# Nanobody mutations against a Campylobacterota plasmid stabilization system protein

This site on a plasmid stabilization system protein from Campylobacterota mixes hydrophobic and charged chemistry. Its helices place leucines among lysines and acidic side chains, beside a strand bearing isoleucine and tyrosine. A binder must cover the nonpolar surface while compensating the polar groups it screens from water.

Target sequence: MVYNIQYDPKALKQLKKLDKSIALLILDGIEEFASNPVLTKIKKLKTPFDGAYRLRICDYRVVFYQEDNLMLISKIAHRKDVYI

Starting nanobody (VHH) sequence: QVQLVESGGGLVQAGGSLRLSCAASGFTINNLSSRWYRQAPGKEREWVAAIYDSVDLTYYADSVKGRFTISRDNAKNTVYLQMNSLKPEDTAVYYCNVKGQRRGRGLGSYWGQGTQVTVSA

Predicted complex (target, then binder):
Amino acid sequence: MVYNIQYDPKALKQLKKLDKSIALLILDGIEEFASNPVLTKIKKLKTPFDGAYRLRICDYRVVFYQEDNLMLISKIAHRKDVYI
Amino acid sequence: QVQLVESGGGLVQAGGSLRLSCAASGFTINNLSSRWYRQAPGKEREWVAAIYDSVDLTYYADSVKGRFTISRDNAKNTVYLQMNSLKPEDTAVYYCNVKGQRRGRGLGSYWGQGTQVTVSA
């Protein structure tokens, strides 16, 4: 695995509120990216999220930071909510 | 050599229990998801359970929820499926599916050969 995955408490809480089918898709998508980072699947975010990236999985967005081999998941939200 | 070996299947009466094991060798199962699937004769393979080690979460198909428990022993490099309150409709070949890294190719998916579970009325 190229990245070790960690979840901050907010992202974990968001994940646990999702329907099972959606949660499985998001978890699988995060594992796939962490094992084979494809840069076209992410977008670098601007202020106030400097240093963060957004990964798209269906209608959901995963906001994460990366440092060395760590992928820290900071937010999981529907695309309508990720910009709030 | 990468190898997955399922074991623990067999013939059991309805209401009984079995514990399936899936031992991995040639790679480490840590930090990756593991799953159980089953396939009855003439039917498509269906997902049964999943465990995501990175978040310590488990998920189950509705047909087995409350009866089956997926777990892992990372020290033994083994995934388990505890099956309780078995029904004839649980009769199938059970397969483990484990994610693992391929060199330079991202996430690979590895399957065992399957273990037969037969539940008699």
């Amino acid at each position: 695995m190229v990245y070790n995955i960690q979840y901050d408490p907010k992202a974990l809480k968001q994940l646990k509120k999702l329907d099972k089918s959606i949660a499985l898709l998001i978890l699988d998508g995060i594992e796939e990216f962490a094992s084979n980072p494809v840069l076209t699947k992410i977008k670098k975010l601007k202020t106030p999220f400097d240093g963060a990236y957004r990964l798209r999985i269906c209608d959901y967005r995963v906001v994460f930071y990366q440092e060395d081999n760590l992928m820290l998941i900071s937010k999981i939200a529907h695309r309508k909510d990720v910009y709030i | 050599q990468v190898q997955l070996v399922e074991s623990g299947g067999g013939l059991v009466q309805a209401g009984g229990s079995l514990r399936l094991s899936c031992a991995a060798s040639g790679f480490t199962i840590n930090n990756l998801s593991s799953r159980w699937y089953r396939q009855a004769p003439g039917k498509e393979r269906e997902w049964v359970a999943a465990i995501y080690d990175s978040v310590d979460l488990t998920y189950y198909a509705d047909s087995v929820k409350g009866r089956f428990t997926i777990s892992r022993d990372n020290a033994k490099n083994t995934v388990y499926l505890q099956m309780n309150s078995l029904k004839p409709e649980d009769t199938a070949v059970y397969y483990c599916n484990v994610k693992g890294q391929r060199r330079g190719r991202g996430l690979g998916s590895y399957w065992g050969q399957g273990t037969q579970v037969t539940v008699s009325a």

All structures and binding outcomes are computational predictions, and none has been measured. Numbering is sequential along each chain and follows no antibody scheme. Mutations are in the binder, and target residues are identified as such.

## 1. Y52K

Y52K is evaluated for its effect on binding, and the predicted call is strongly unfavorable. In CDR2, Tyr52 lies against target Leu24, Leu27 and Glu31 and hydrogen-bonds to target Asp28. The lysine variant cannot be placed reliably, suggesting that a complementary charge cannot substitute for the ring. The starting design remains the running best.

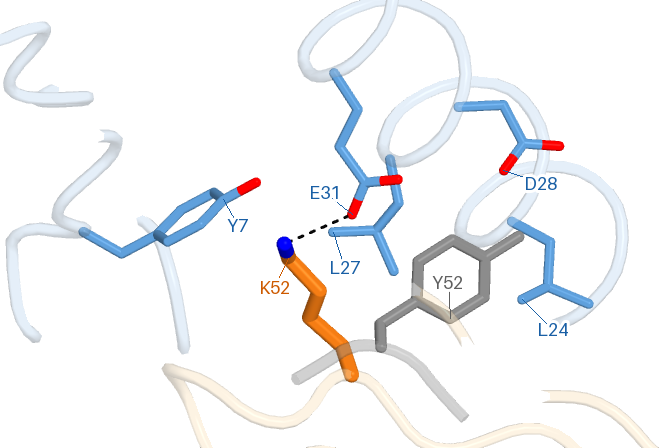
Y52K is shown with the old side chain gray, the new one orange, and target Tyr7, Leu24, Leu27, Asp28 and Glu31 blue. Each close-up shows one of several predicted models, with close polar atoms joined by dashes; the text counts only contacts that most of the models share.

## 2. N31M+Y52V

With N31M+Y52V, predicted binding worsens sharply. Val52 retains only target Leu27, and Met31 in CDR1 finds no stable partner where asparagine grazes target Asn4 and Glu31. Binder Ala50 gains packing against target Leu24, but Ser33 loses its backbone hydrogen bond to target Glu31. Valine probably fills too little of the tyrosine's space, although either mutation may contribute.

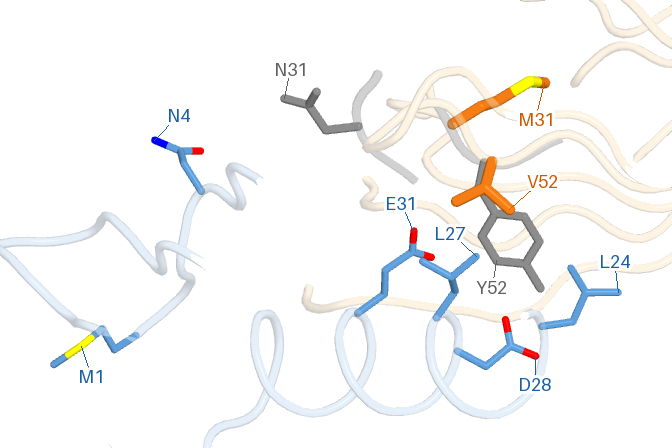
Y52V and N31M appear with target Met1, Asn4, Leu24, Leu27, Asp28 and Glu31.

## 3. N31V+V55L

For N31V+V55L, the predicted call is greatly reduced binding. Val55 in CDR2 sits against target Tyr7, Leu12 and Leu27, whereas Asn31 is peripheral. The variant yields no dependable pose. Leucine may crowd the hydrophobic patch, but its effect is inseparable from that of Val31.

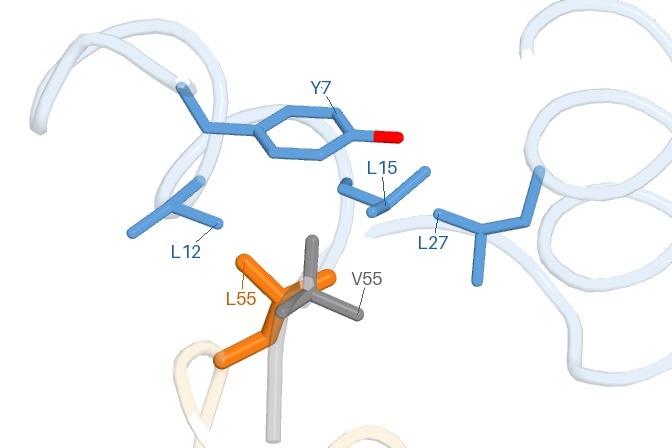
V55L appears with target Tyr7, Leu12, Leu15 and Leu27.

## 4. Y52N+G106Q

In modelled binding, Y52N+G106Q is a step backward from the running best. Asn52 trades the tyrosine's contacts for a hydrogen bond to target Glu31. In CDR3, Gln106 meets target Val2, whereas glycine skims target Ser35 and Asn36. The pose shifts, bringing Val55 onto target Leu15 and taking Tyr59 off target Leu27. The new contacts apparently do not repay the lost aromatic packing.

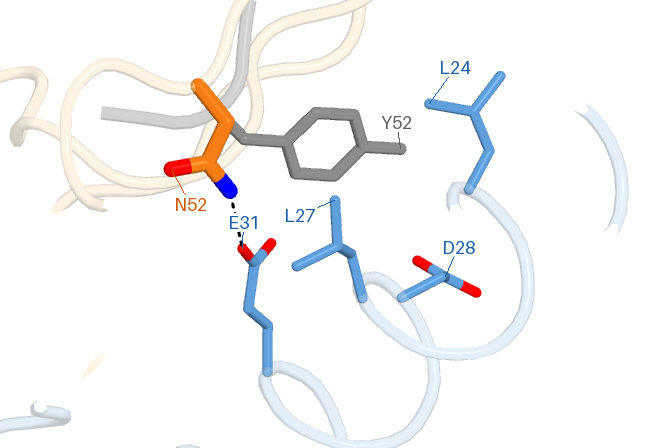
Y52N appears with target Leu24, Leu27, Asp28 and Glu31.

## 5. S33H+S54V

The computed verdict on S33H+S54V is a severely impaired binder. Ser33 in CDR1 hydrogen-bonds to target Glu31 through both backbone and side chain, and Ser54 in CDR2 brushes target Ile5 and Tyr7. The variant's placement is uncertain, possibly because these positions have little room for larger residues.

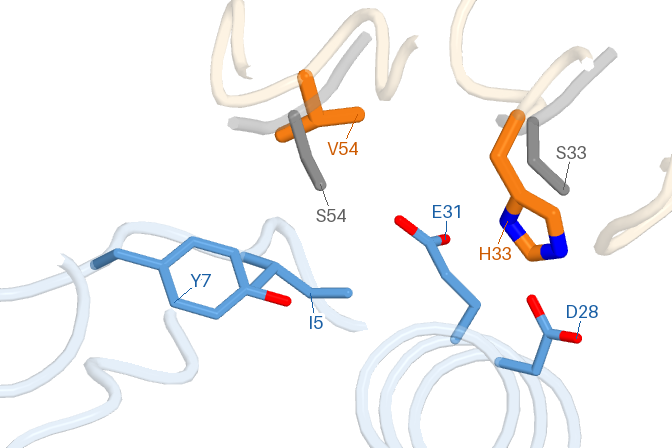
S33H and S54V appear with target Ile5, Tyr7, Asp28 and Glu31.

## 6. R35Y

R35Y is assessed for binding, and the prediction is favorable. This CDR1 position exchanges a salt bridge with target Asp28 for a hydrogen bond. Tyr52 loses packing against target Glu31, and Val55 against target Leu12, so the contacts do not readily explain the gain. A neutral donor appears to be an adequate partner for the carboxylate. R35Y is carried forward.

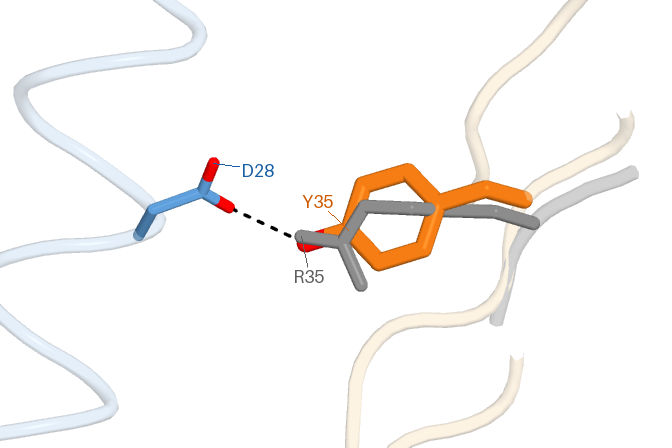
R35Y appears with target Asp28.

## 7. A50M+L107E

The predicted consequence of A50M+L107E is much weaker binding. Ala50 in CDR2 lightly contacts target Leu24, and Leu107 in CDR3 rests on target Glu31 and Ser35. No reliable complex emerges. Glutamate could be repelled by this acidic surface, and methionine could be too bulky.

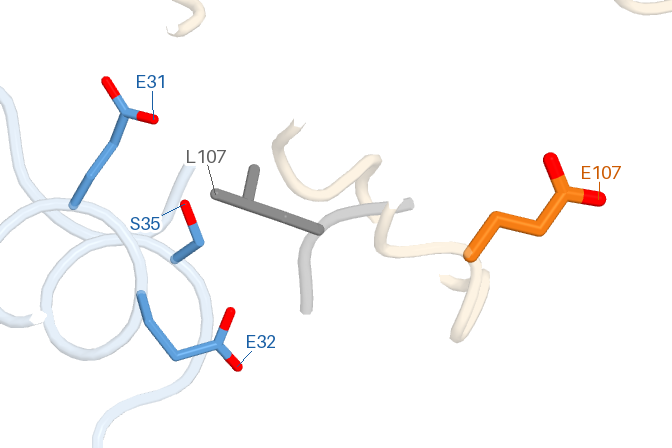
L107E, overlaid on the earlier pose, appears with target Glu31, Glu32 and Ser35.

## 8. Y35K+V55A

In predicted binding, Y35K+V55A is an improvement over the running best. Lys35 restores a salt bridge to target Asp28, and the smaller Ala55 still reaches target Tyr7. Packing against target Glu31 returns for Tyr52 and disappears for Leu107. Charge pairing, reduced bulk or both may be responsible, and both mutations are kept.

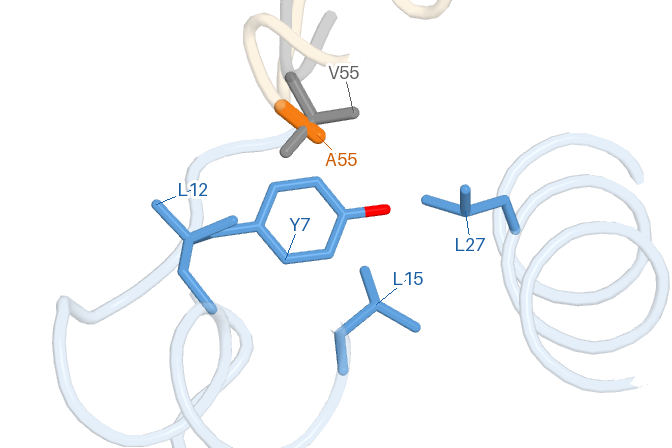
V55A appears with target Tyr7, Leu12, Leu15 and Leu27.

## 9. Y52L

For Y52L, the predicted verdict is a greatly impaired binder. Leu52 contacts target Tyr7 and Leu27 but gives up target Leu24, Asp28 and Glu31. Binder Ser54, Ala55 and Tyr59 lose packing against target Ile5, Tyr7 and Leu27, respectively, although Lys99 gains target Glu31. This single mutation suggests that hydrophobicity is insufficient without tyrosine's shape and hydroxyl.

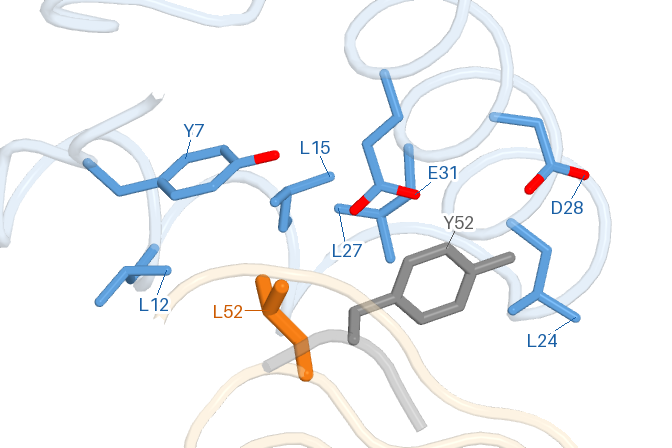
Y52L appears with target Tyr7, Leu12, Leu15, Leu24, Leu27, Asp28 and Glu31.

## 10. L32S+S109D

L32S+S109D is evaluated for binding, and the computed call is roughly neutral. In CDR1, Leu32 grazes target Glu31 and Ser35, and serine grazes only the former. Position 109 in CDR3 has no persistent partner before or after. Both residues probably engage too little to matter, and neither mutation is kept.

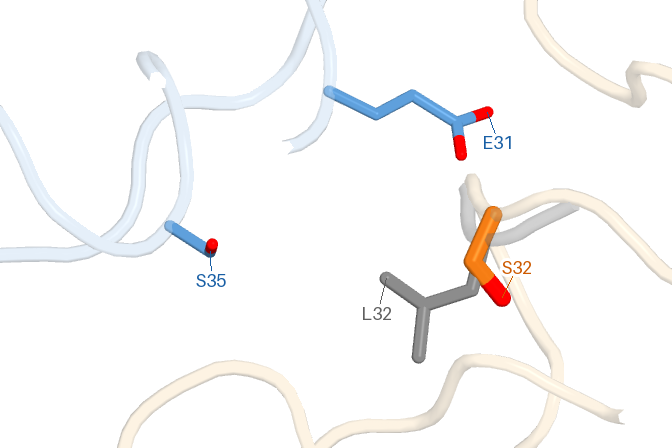
L32S appears with target Glu31 and Ser35.

## 11. K35R+Q101A

With K35R+Q101A, modelled binding worsens. Arg35 preserves the salt bridge to target Asp28, while Ala101 in CDR3 loses glutamine's packing against target Val2 and only skims target Ser35. The cost may come from that loss or from a poorer fit of arginine's broader charged group.

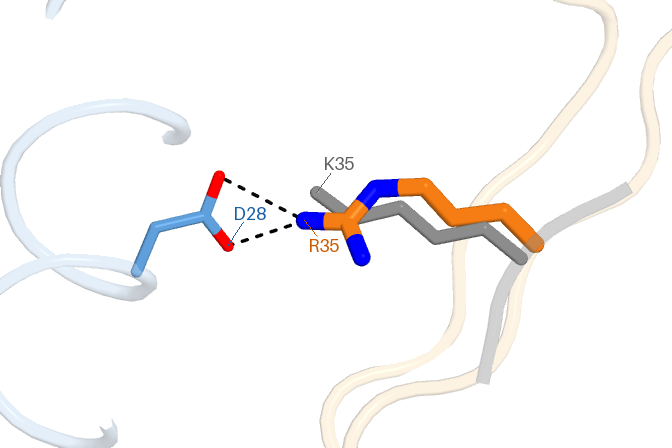
K35R appears with target Asp28.

## 12. L32R+K99Y

In expected binding, L32R+K99Y is an advance on the running best. Replacing a loosely engaged leucine, Arg32 lies against target Glu31 and hydrogen-bonds to target Ser35 and the backbone of target Tyr3. In CDR3, Lys99 scarcely reaches target Asp28, whereas Tyr99 hydrogen-bonds to target Glu32 and rests on target Ser35.

Binder Asn31 now packs against target Asn4 and hydrogen-bonds to it and to the backbone of target Ile5, although Gln101 leaves target Val2. This polar network across helix and strand plausibly explains the gain, which cannot be assigned to either mutation alone. Both are carried forward.

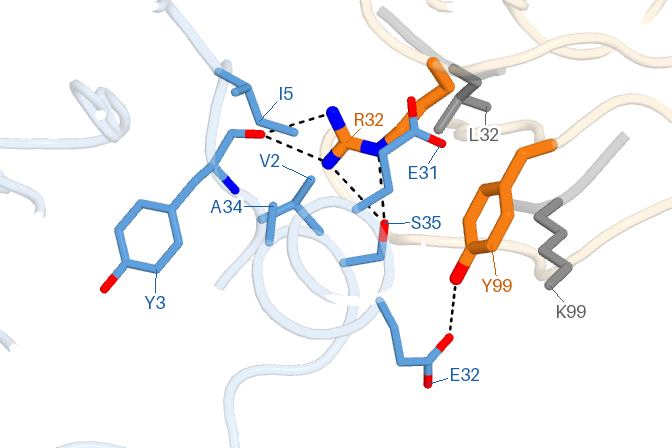
L32R and K99Y appear with target Val2, Tyr3, Ile5, Glu31, Glu32, Ala34 and Ser35.

## 13. K35N+A50I

The modelled verdict on K35N+A50I is a much weaker binder. The nanobody adopts a different pose, and Asn35 offers no lasting contact in place of the salt bridge to target Asp28. Position 50 shifts its marginal contact from target Leu24 to Glu31. Asparagine may be too short, or isoleucine too large, for the earlier arrangement.

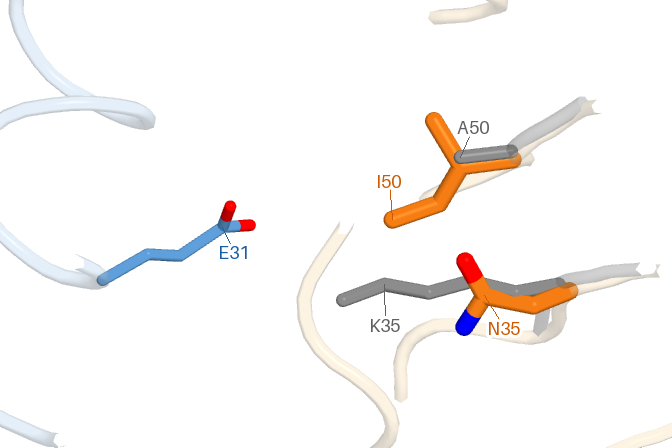
K35N and A50I appear with target Glu31, with the old binder overlaid on the new pose.

## 14. Y52H+A55V

Y52H+A55V is assessed for binding, and the prediction is strongly unfavorable. His52 keeps target Leu27 and hydrogen-bonds to target Glu31, but loses target Leu24 and Asp28. Val55 touches target Leu12 as well as Tyr7, and Leu107 gains target Val2, while Asn31 loses its hydrogen bonds to the target strand. The smaller ring seems a poor substitute for tyrosine, though valine may share the cost.

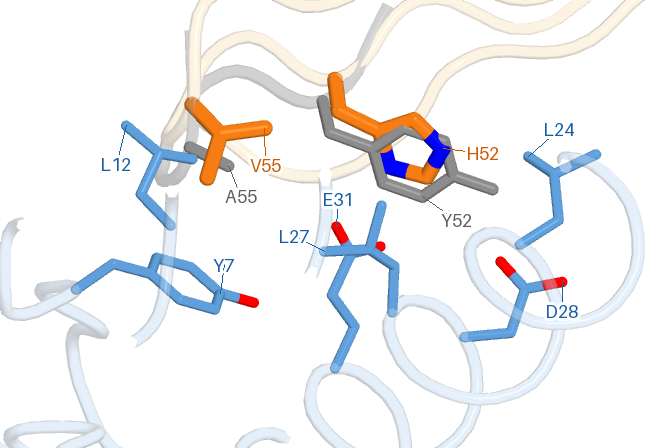
Y52H and A55V appear with target Tyr7, Leu12, Leu24, Leu27, Asp28 and Glu31.

## 15. K35L+S54T

Under K35L+S54T, predicted binding falls steeply, and the pose is unresolved. Leucine cannot replace lysine's pairing with target Asp28, while threonine adds a methyl group where Ser54 already fits against target Ile5 and Tyr7. An unpaired charge and crowding are both plausible causes.

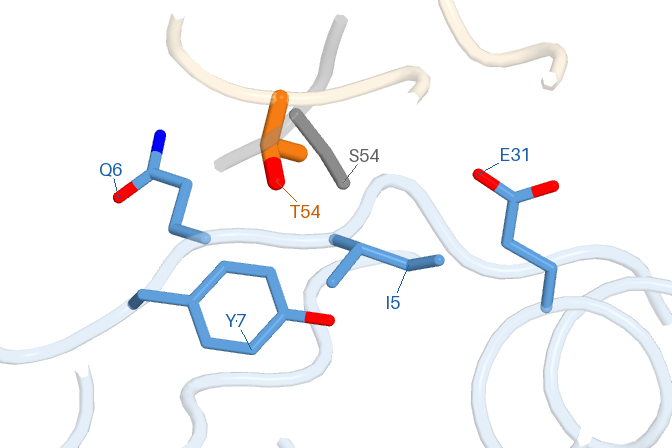
S54T, overlaid on the earlier pose, appears with target Ile5, Gln6, Tyr7 and Glu31.

## 16. N31P+L57S

For N31P+L57S, the predicted call is far weaker binding. Pro31 forfeits asparagine's contacts with target Asn4 and Ile5. In CDR2, Ser57 gives up leucine's packing against target Lys16 and merely brushes target Leu27. Binder Arg32 loses its Glu31 packing and Ser35 hydrogen bond on the target, and Ser33 loses its backbone bond to target Glu31. Proline, which cannot donate hydrogen bonds, may also distort CDR1, but its effect is not isolated.

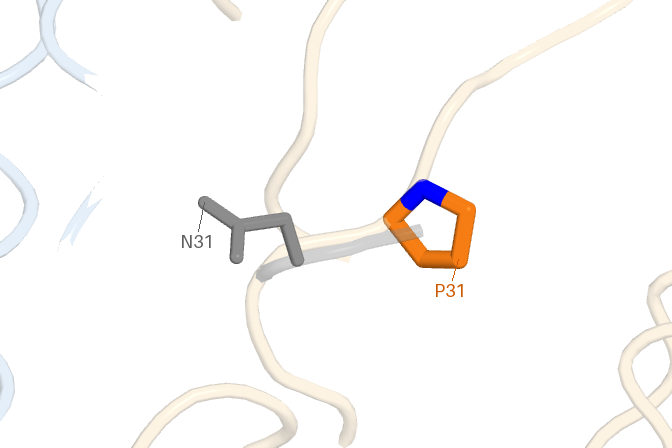
N31P is shown with the old binder overlaid on the new pose.

## The resulting design

The best design is variant 12, predicted to bind far better than the start and modelled with a confident interface. Its net mutations are L32R+R35K+V55A+K99Y.

Final sequence: QVQLVESGGGLVQAGGSLRLSCAASGFTINNRSSKWYRQAPGKEREWVAAIYDSADLTYYADSVKGRFTISRDNAKNTVYLQMNSLKPEDTAVYYCNVYGQRRGRGLGSYWGQGTQVTVSA

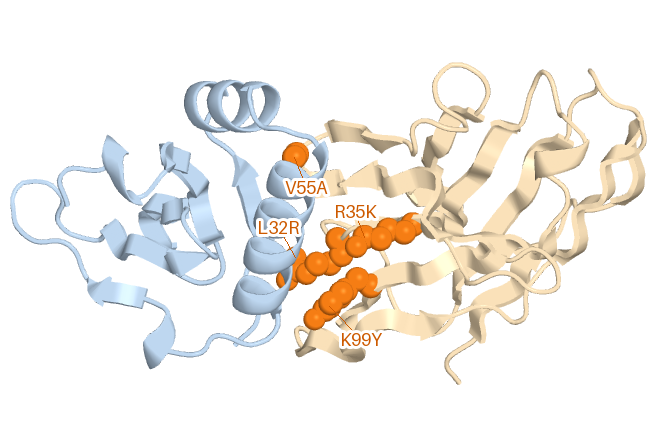
The whole complex shows the target in pale blue, the binder in pale orange, and side chains differing from the start as orange spheres.

## What the target wants from a binder

The predictions favor tyrosine at binder position 52, covering target Leu24 and Leu27 while hydrogen-bonding to target Asp28. Every variant replacing it fares worse. Position 35 appears to need a long donor that reaches the same aspartate: the best design has lysine, and tyrosine outperforms arginine in a direct comparison.

Around this core, the models favor hydrogen bonds from Asn31 and Arg32 to the target's N-terminal segment, and from Ser33 and Tyr99 to target Glu31 and Glu32. Small residues at 54 and 55 suit the surface around target Tyr7. Binder Trp47, Leu57 and Tyr59 cover the target's lysine and leucine surface, and Tyr60 and Asp62 make polar contacts with target Lys20, though of these only position 57 is varied.

The predictions argue against added bulk at 33, 50, 54 and 55, short or nonpolar residues at 35, proline at 31, serine at 57 and an acid at 107. Each of these cautions rests on paired mutations and is less certain than the preference for Tyr52.